The target is the IIB subunit of the PTS ascorbate transporter from Aerococcus christensenii, possibly a single domain of the full protein. The site centres on a helix that exposes a hydrophobic patch with charged and polar side chains alongside it. All structures and binding outcomes described here are computed, and none has been measured in an assay.

Target sequence: MLKIVAACGNGMGSSLMVKLKIESVCQEMGIDAHIDHMSIGDAKNVYRNYDIIICSQALLHNFSQLENIKVIGLRNLLSTEEIKEKFIENDIK

Starting design, a 70-residue minibinder: SNYTDEVIRLAEQAIRKAKRPSFRSTLEEALDFVRNFVRRYAGGAPPQEERQFRSFLKGFREILLKPLNQ

In silico complex, binder last:
């Protein structure tokens, strides 16, 4: 089972929608995943518990020093089409 | 409203059909958000919160209408 964390800068309802979008893509692609969402700072503290960090492309530099983790940057975290494209590009199964 | 009631009904159907516990739990969390908003603002929400809620409903409905393999 993959462990995925969405690292977001903000936000209540928008954070839930990002998690829901990633869950929807995993459901569509048949990926067995556990999805969490948290702040960038929290994600940096606990990243060892995860296989994948997903964040805005503009925020990728926050994770540049981390090892043994795949970091995926998105232009639009609410686009299921882009999430699916990035999963395919990164061979997420 | 009719639109909100439709989304609630679709969410309830999707929750019943969802096979993956994590997906079902997230659908339930989203449905709870919708129901809590309706309860809190039964007399009408401020315009900014109404717009945010409508955007959430639209995104949620789009997911609920997909022919997803549960």
């Amino acid at each position: 089972m993959l462990k995925i964390v969405a690292a977001c800068g903000n936000g209540m309802g928008s954070s839930l929608m990002v998690k829901l979008k990633i869950e929807s893509v995993c459901q569509e692609m048949g990926i067995d995943a556990h999805i969490d969402h948290m702040s960038i700072g929290d994600a940096k503290n606990v990243y060892r518990n995860y296989d994948i960090i997903i964040c805005s492309q503009a925020l990728l530099h926050n994770f540049s020093q981390l090892e043994n983790i795949k970091v995926i940057g998105l232009r639009n975290l609410l686009s299921t089409e882009e999430i699916k494209e990035k999963f395919i590009e990164n061979d997420i199964k | 409203s009719n639109y909100t009631d439709e989304v609630i009904r679709l969410a309830e159907q999707a929750i019943r059909k969802a096979k993956r516990p994590s997906f079902r739990s997230t659908l339930e969390e989203a449905l709870d958000f919708v129901r809590n908003f309706v309860r809190r603002y039964a007399g009408g929400a401020p315009p900014q919160e109404e717009r945010q809620f409508r955007s959430f409903l639209k995104g949620f409905r789009e997911i609920l209408l997909k022919p997803l393999n549960q």

The binder lays its second and third helices against this site. Binder Ala30, Phe33, Phe56, Phe60 and Ile63 together cover target Leu16, Met17 and Leu20, while binder Ser22 and Thr26 hydrogen-bond to target Glu23. Each round mutates the best design so far, called the reference, and is compared with it. The starting design is the first reference.

Round 1 makes E29R in the binder's second helix, and predicted binding is reduced. Glu29 rests against target Leu16 and forms a salt bridge with target Lys19. Arginine keeps the leucine contact but puts a positive charge beside the lysine, so exchanging attraction for repulsion may be the cost in this particular design.

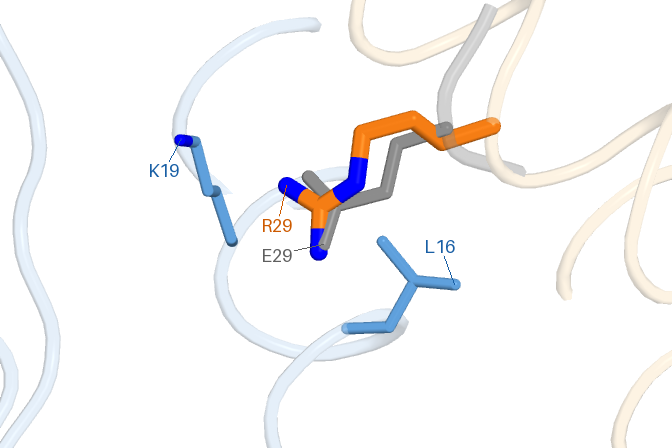
E29R beside target Leu16 and Lys19, with the old side chain in gray, the new one in orange and target residues in blue. These views use one predicted model apiece and draw its polar contacts as dashes; the description keeps to bonds found in a majority of the models.

Round 2 combines T26W/F56Y/L68Y, and the modelled interaction gets much weaker. In the reference, binder Thr26 fits against target Lys19, Leu20 and Glu23, Phe56 covers target Leu16 and Met17, and Leu68 makes no lasting contact. The variant cannot be placed reliably on the target. Crowding by tryptophan is plausible, but the three effects cannot be separated.

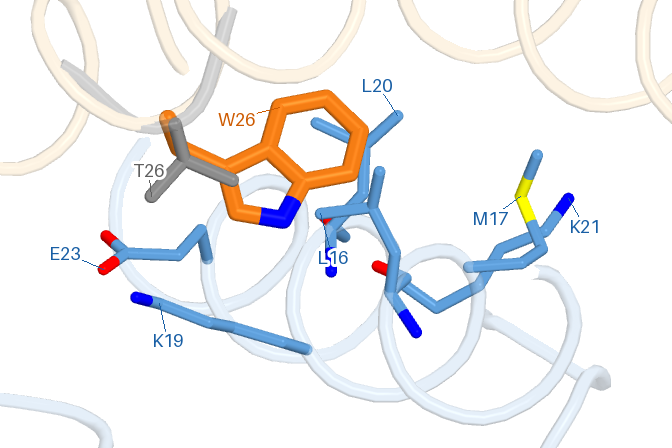
T26W near target Lys19, Leu20 and Glu23, with the variant laid onto the earlier design's pose.

With A30G in round 3, predicted binding is essentially unchanged. The methyl group of binder Ala30 touches target Leu20, whereas glycine only grazes target Leu16. A hydrogen bond from the backbone of binder Gln70 to target Gln27 also disappears. Neither contact seems to contribute much, and the reference stays.

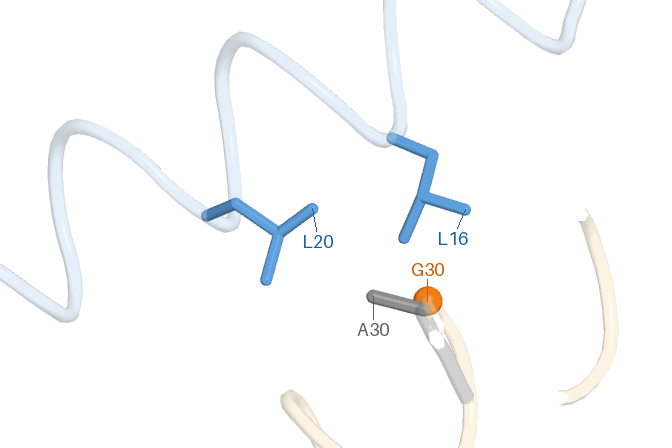
A30G with target Leu16 and Leu20.

Round 4 brings R40K, which leaves the prediction about level. Neither side chain at this second-helix position engages the target consistently, and the charge is conserved. The backbone hydrogen bond to target Gln27 shifts from binder Gln70 to Leu68, and the mutation is not kept.

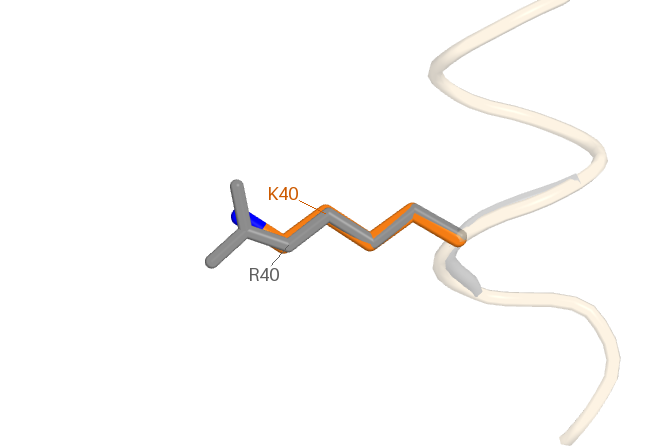
R40K, with the old binder laid onto the new pose and no target residue close enough to draw.

Round 5 introduces P67F near the end of the third helix, and the variant is predicted to bind much more tightly. Pro67 has no stable contact, but phenylalanine lies against target Gln27. Binder Lys66 trades a hydrogen bond to target Thr80 for a salt bridge with target Glu28. The Gln70 hydrogen bond is lost, as is a salt bridge from binder Glu62 to target Lys21. The ring probably adds buried surface, and removing proline may steady the helix. This variant becomes the reference.

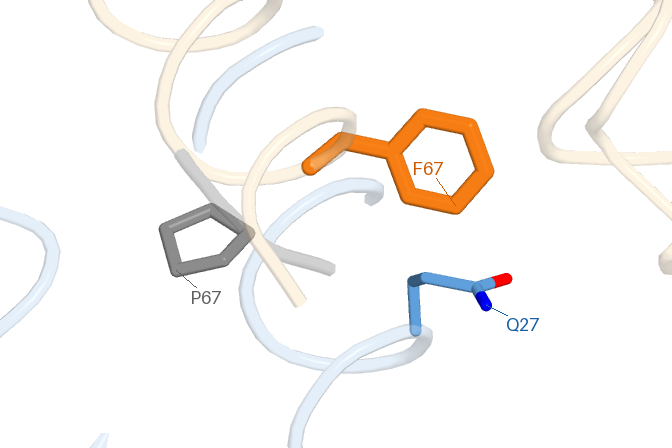
P67F at target Gln27, with the old binder laid onto the new pose.

F33E, in round 6, makes little difference to predicted binding. Binder Phe33 covers target Gly13 and Leu16, and glutamate retains only the leucine. Binder Ala30 and Phe56 also slip off target Leu20. Tolerance of a charge suggests that position 33 lies at the exposed rim of the patch. The reference stands.

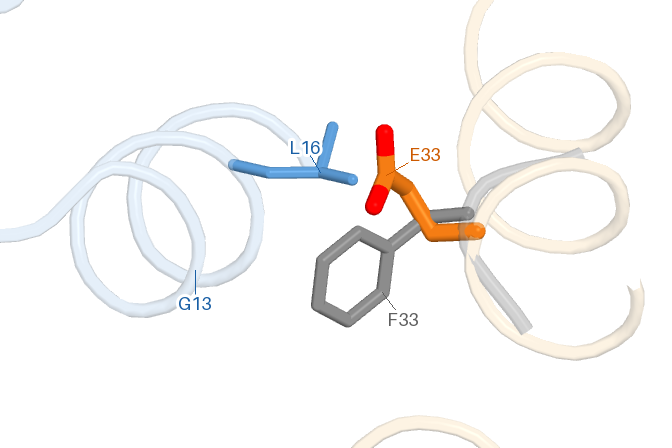
F33E next to target Gly13 and Leu16.

Round 7 applies R20L/E29D/F56Y and yields a far poorer predicted binder. In the loop before the second helix, leucine cannot make the hydrogen bond that binder Arg20 donates to the backbone of target Ile31. The shorter Asp29 loses the links that Glu29 has to target Lys19 and His37. Tyr56 still touches target Gly13 and Met17 but leaves Leu16 and Leu20. Any of these losses could contribute.

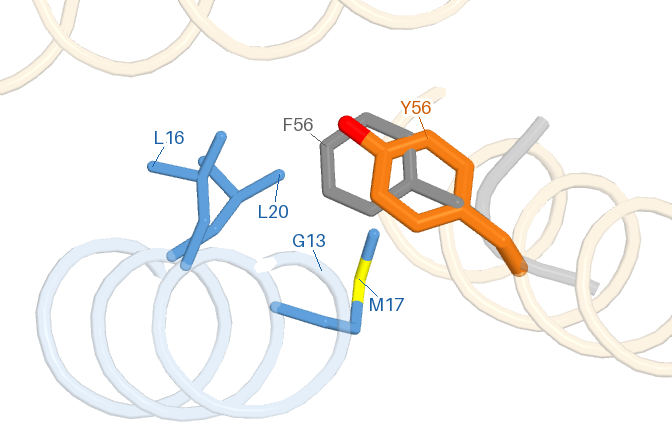
F56Y among target Gly13, Leu16, Met17 and Leu20.

Round 8 returns to E29R, now alongside Phe67, and the modelled interaction is about as strong as before. Arginine again keeps target Leu16 and brings like charge near target Lys19, giving up the salt bridge and the hydrogen bond to target His37. The contacts do not explain the difference from round 1, but the ion pair appears dispensable here. The mutation is not adopted.

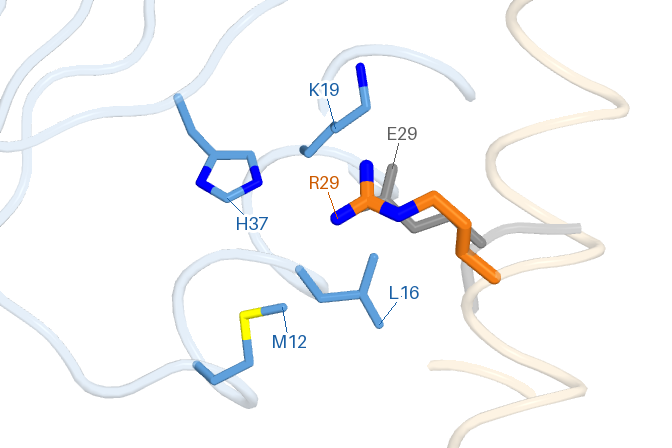
E29R with target Leu16, Lys19 and His37.

In round 9, I63D sharply reduces predicted binding. Ile63, on the binder's third helix, spans target Leu20, Lys21 and Ser24. Aspartate forms a salt bridge with the lysine but abandons the other two, and binder Arg20, Glu29 and Ala30 each lose a contact. The new ion pair probably cannot repay the lost hydrophobic packing and the cost of stripping water from a carboxylate.

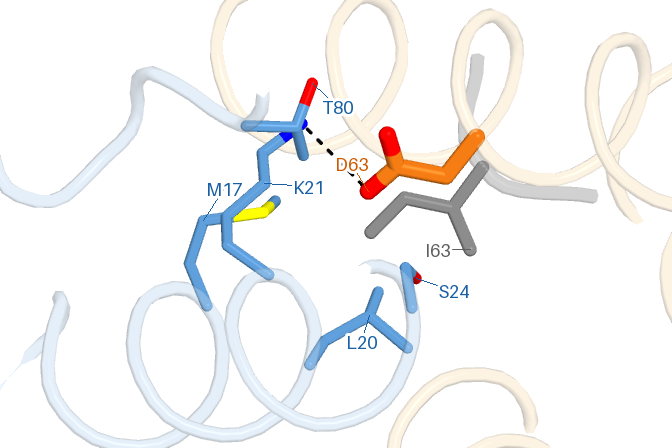
I63D facing target Leu20, Lys21 and Ser24.

Round 10 tries A30L/F33Y/K66S, which is far inferior by the score. The mutations enlarge the binder side chain next to target Leu20, add a hydroxyl to the ring over target Leu16, and remove the charge paired with target Glu28. No dependable binding geometry emerges, so the new contacts are unknown and no single mutation can be blamed from this round.

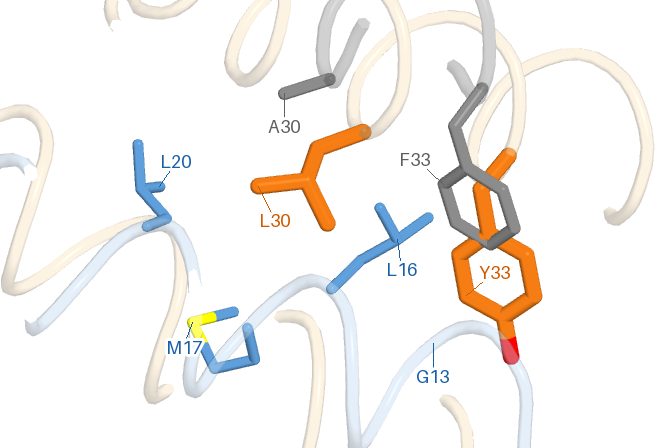
A30L and F33Y near target Gly13, Leu16 and Leu20.

Round 11 makes K66R, with no appreciable change in predicted binding. Arginine preserves the salt bridge to target Glu28, lies against that residue and adds a bridge to target Glu81. It also approaches target Lys84, whose like charge may offset the gain. The reference keeps Lys66.

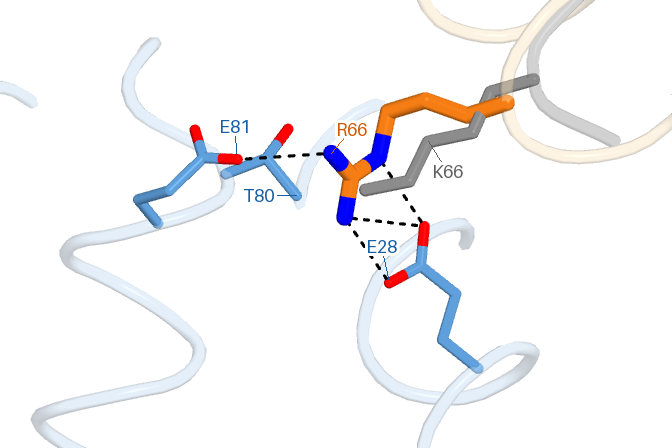
K66R with target Glu28, Thr80 and Glu81.

R20L/F23Y/E29W, in round 12, is predicted to bind much more weakly. Leucine at binder position 20 touches target Gln27 and Gly30 but forfeits the hydrogen bond to target Ile31. Binder Tyr23 contacts target Glu23 and Gln27 just as phenylalanine does, and Trp29 keeps target Leu16 without the polar links of glutamate. R20L also features in round 7, which makes it a suspect, although it is not isolated.

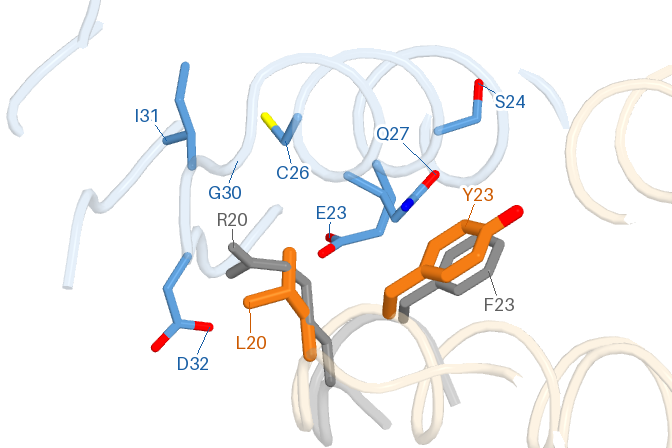
R20L and F23Y near target Glu23, Gln27, Gly30 and Ile31.

Round 13 tests F56Y alone, and the modelled interaction weakens greatly. Binder Phe56 reaches target Gly13, Leu16, Met17 and Leu20, but tyrosine loses both leucines. Binder Ser22, Ala30 and Phe33 shed contacts too. A hydroxyl is probably hard to accommodate in this nonpolar setting and shifts the ring. This mutation could by itself account for the drops in rounds 2 and 7.

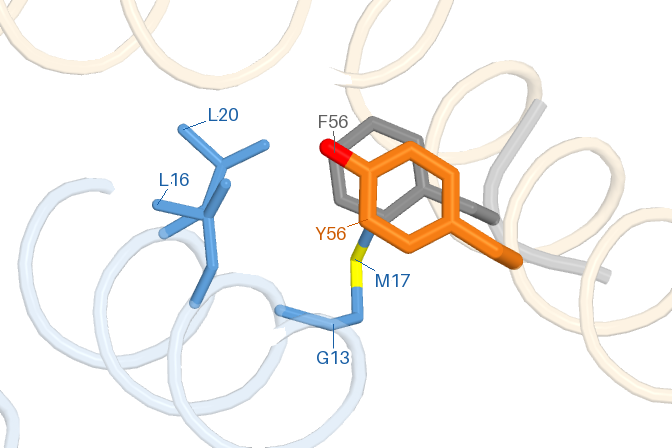
F56Y against target Gly13, Leu16, Met17 and Leu20.

Round 14 makes F67E, giving a poorer predicted binder. Glutamate hydrogen-bonds to target Gln27 where the ring had stacked against it, and binder Ile63 loses touch with target Ser24. Together with round 5, this suggests that covering the glutamine is worth more than an exposed hydrogen bond, for which water competes.

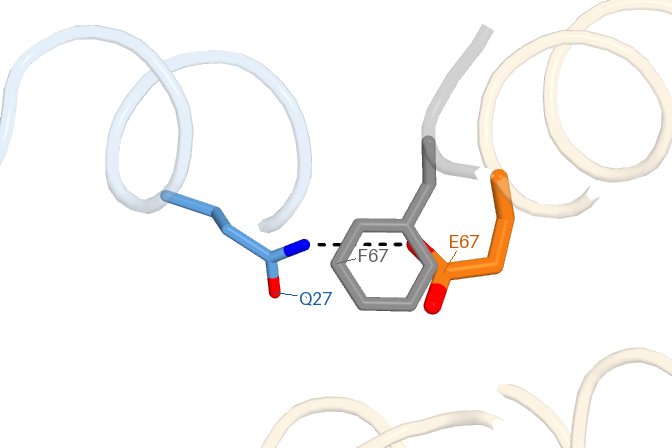
F67E beside target Gln27.

A30L, on its own in round 15, greatly reduces predicted binding. Binder Ala30 sits directly against target Leu20, and with leucine in its place the model finds no trustworthy arrangement of the complex. Since glycine is tolerated, the likely explanation is a lack of room. That would also suffice to explain round 10.

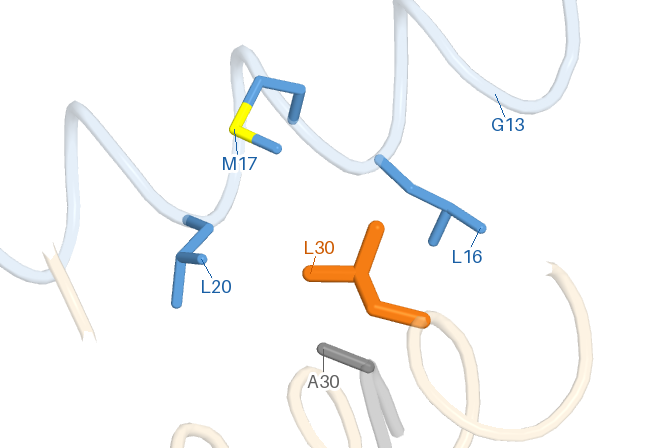
A30L near target Leu16, Met17 and Leu20.

In round 16, F56I makes the modelled interaction far weaker. Like tyrosine, isoleucine retains target Gly13 and Met17 while losing Leu16 and Leu20. Hydrophobicity alone is therefore unlikely to be enough at binder position 56, where the reach and flat shape of phenylalanine seem to matter as well.

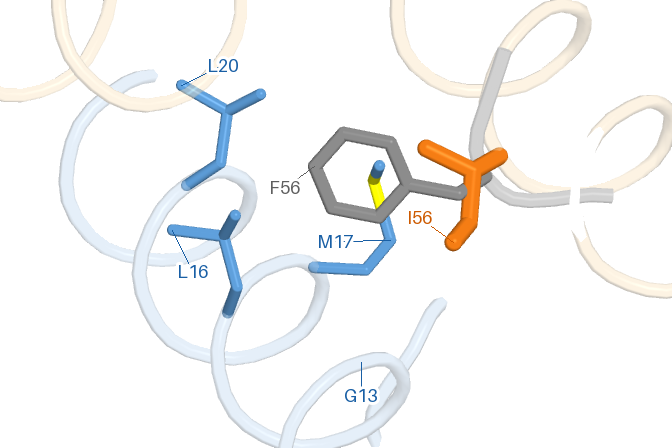
F56I among target Gly13, Leu16, Met17 and Leu20.

Round 17 introduces F60K, one helical turn further along, and the variant is markedly inferior by the score. Binder Phe60 presses on target Leu20, whereas lysine only brushes that residue and Met17. Binder Ala30 and Phe56 also lose the leucine. A flexible, charged side chain is probably a poor substitute for a ring in the middle of the hydrophobic cluster.

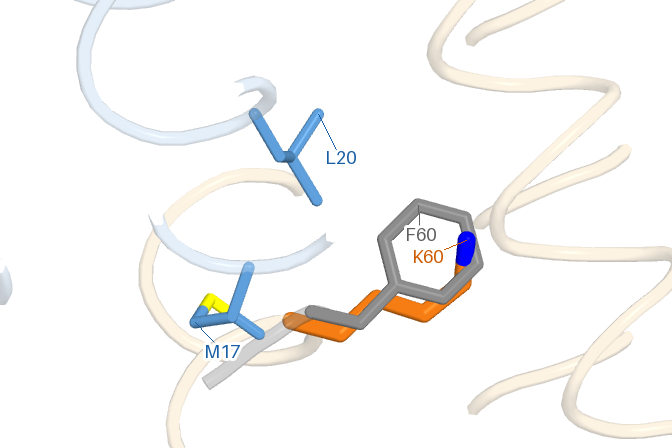
F60K facing target Met17 and Leu20.

With F33I/F56Y/G59N in round 18, predicted binding falls steeply. Binder Ile33 only skims the surface that Phe33 covers, and Tyr56 keeps just target Met17. Binder Asn59 reaches target Met17, Lys21 and Leu78 and hydrogen-bonds to the lysine, where glycine makes only glancing contact. Because F56Y is so costly alone, the value of the other two mutations remains unknown.

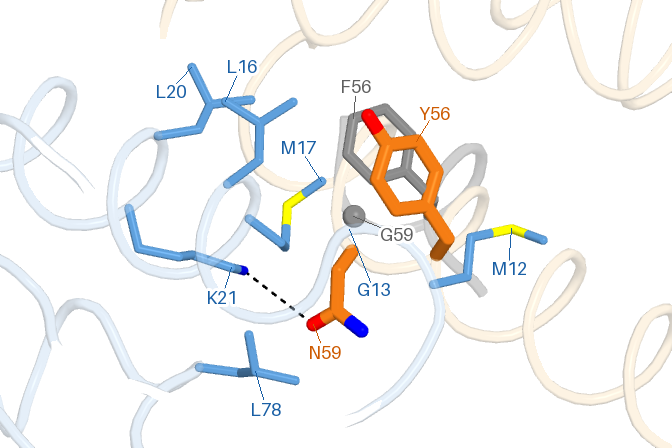
F56Y and G59N near target Met17, Leu20, Lys21 and Leu78.

Round 19 combines R20N/E29R/A30G, and predicted binding is greatly improved. Binder Asn20 replaces arginine's hydrogen bond to target Ile31 with bonds to target Asp32 and the backbone of Ala33. Binder Ser22 now lies against target His34 and hydrogen-bonds to the backbone of Ile35, extending the interface along a target strand. Binder Arg29 still sits near target Lys19, binder Gly30 only grazes target Leu16, and binder Phe33 leaves that leucine.

Neither E29R nor A30G helps alone in earlier rounds, so the likeliest source of the gain is the short asparagine amide pairing with the strand edge. R20N is never tested separately, however, and the mutations may cooperate. All three are carried forward.

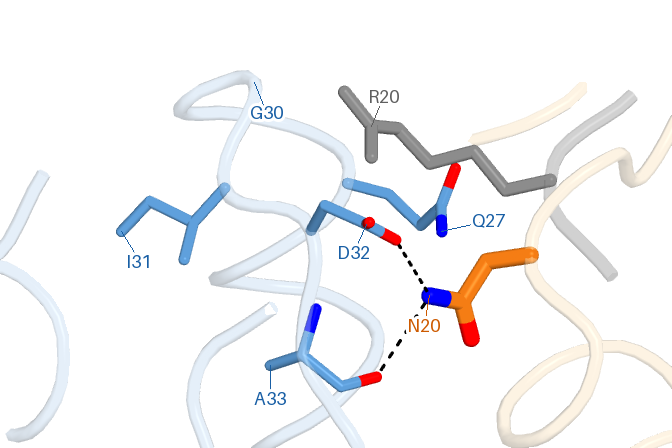
R20N near target Ile31, Asp32 and Ala33.

The best design overall carries R20N/E29R/A30G/P67F. It is predicted to bind far more tightly than the starting design, and its interface is modelled with confidence.

Final sequence: SNYTDEVIRLAEQAIRKAKNPSFRSTLERGLDFVRNFVRRYAGGAPPQEERQFRSFLKGFREILLKFLNQ

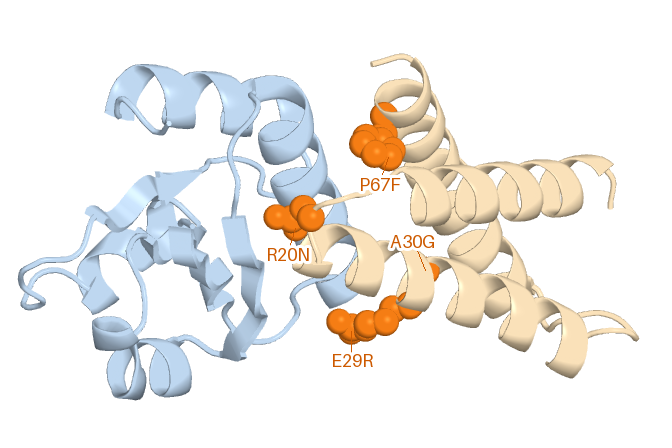
The final complex, with the target in pale blue, the binder in pale orange and the side chains that differ from the start as orange spheres.

For this target, the predictions favor a closely fitted hydrophobic centre over target Leu16, Met17 and Leu20, supplied by binder Phe56, Phe60 and Ile63. Binder position 30 should stay as small as alanine or glycine, and an aromatic ring at binder position 67 is favored for covering target Gln27. At the edge, the best model uses short polar groups: binder Asn20 and Ser22 engage target Asp32 through Ile35, while Ser22 and Thr26 hydrogen-bond to target Glu23. Binder Phe23 also rests on target Glu23 and Gln27, though none of these four binder positions is tested alone.

The predictions are more permissive at the rim, where binder position 33 accepts glutamate, position 66 takes lysine or arginine opposite target Glu28, and position 29 tolerates either charge once Phe67 is present. They argue against leucine at binder position 30, tyrosine or isoleucine at 56, and exchanging the nonpolar packing at 60, 63 or 67 for a charged group, even one that gains a salt bridge or hydrogen bond.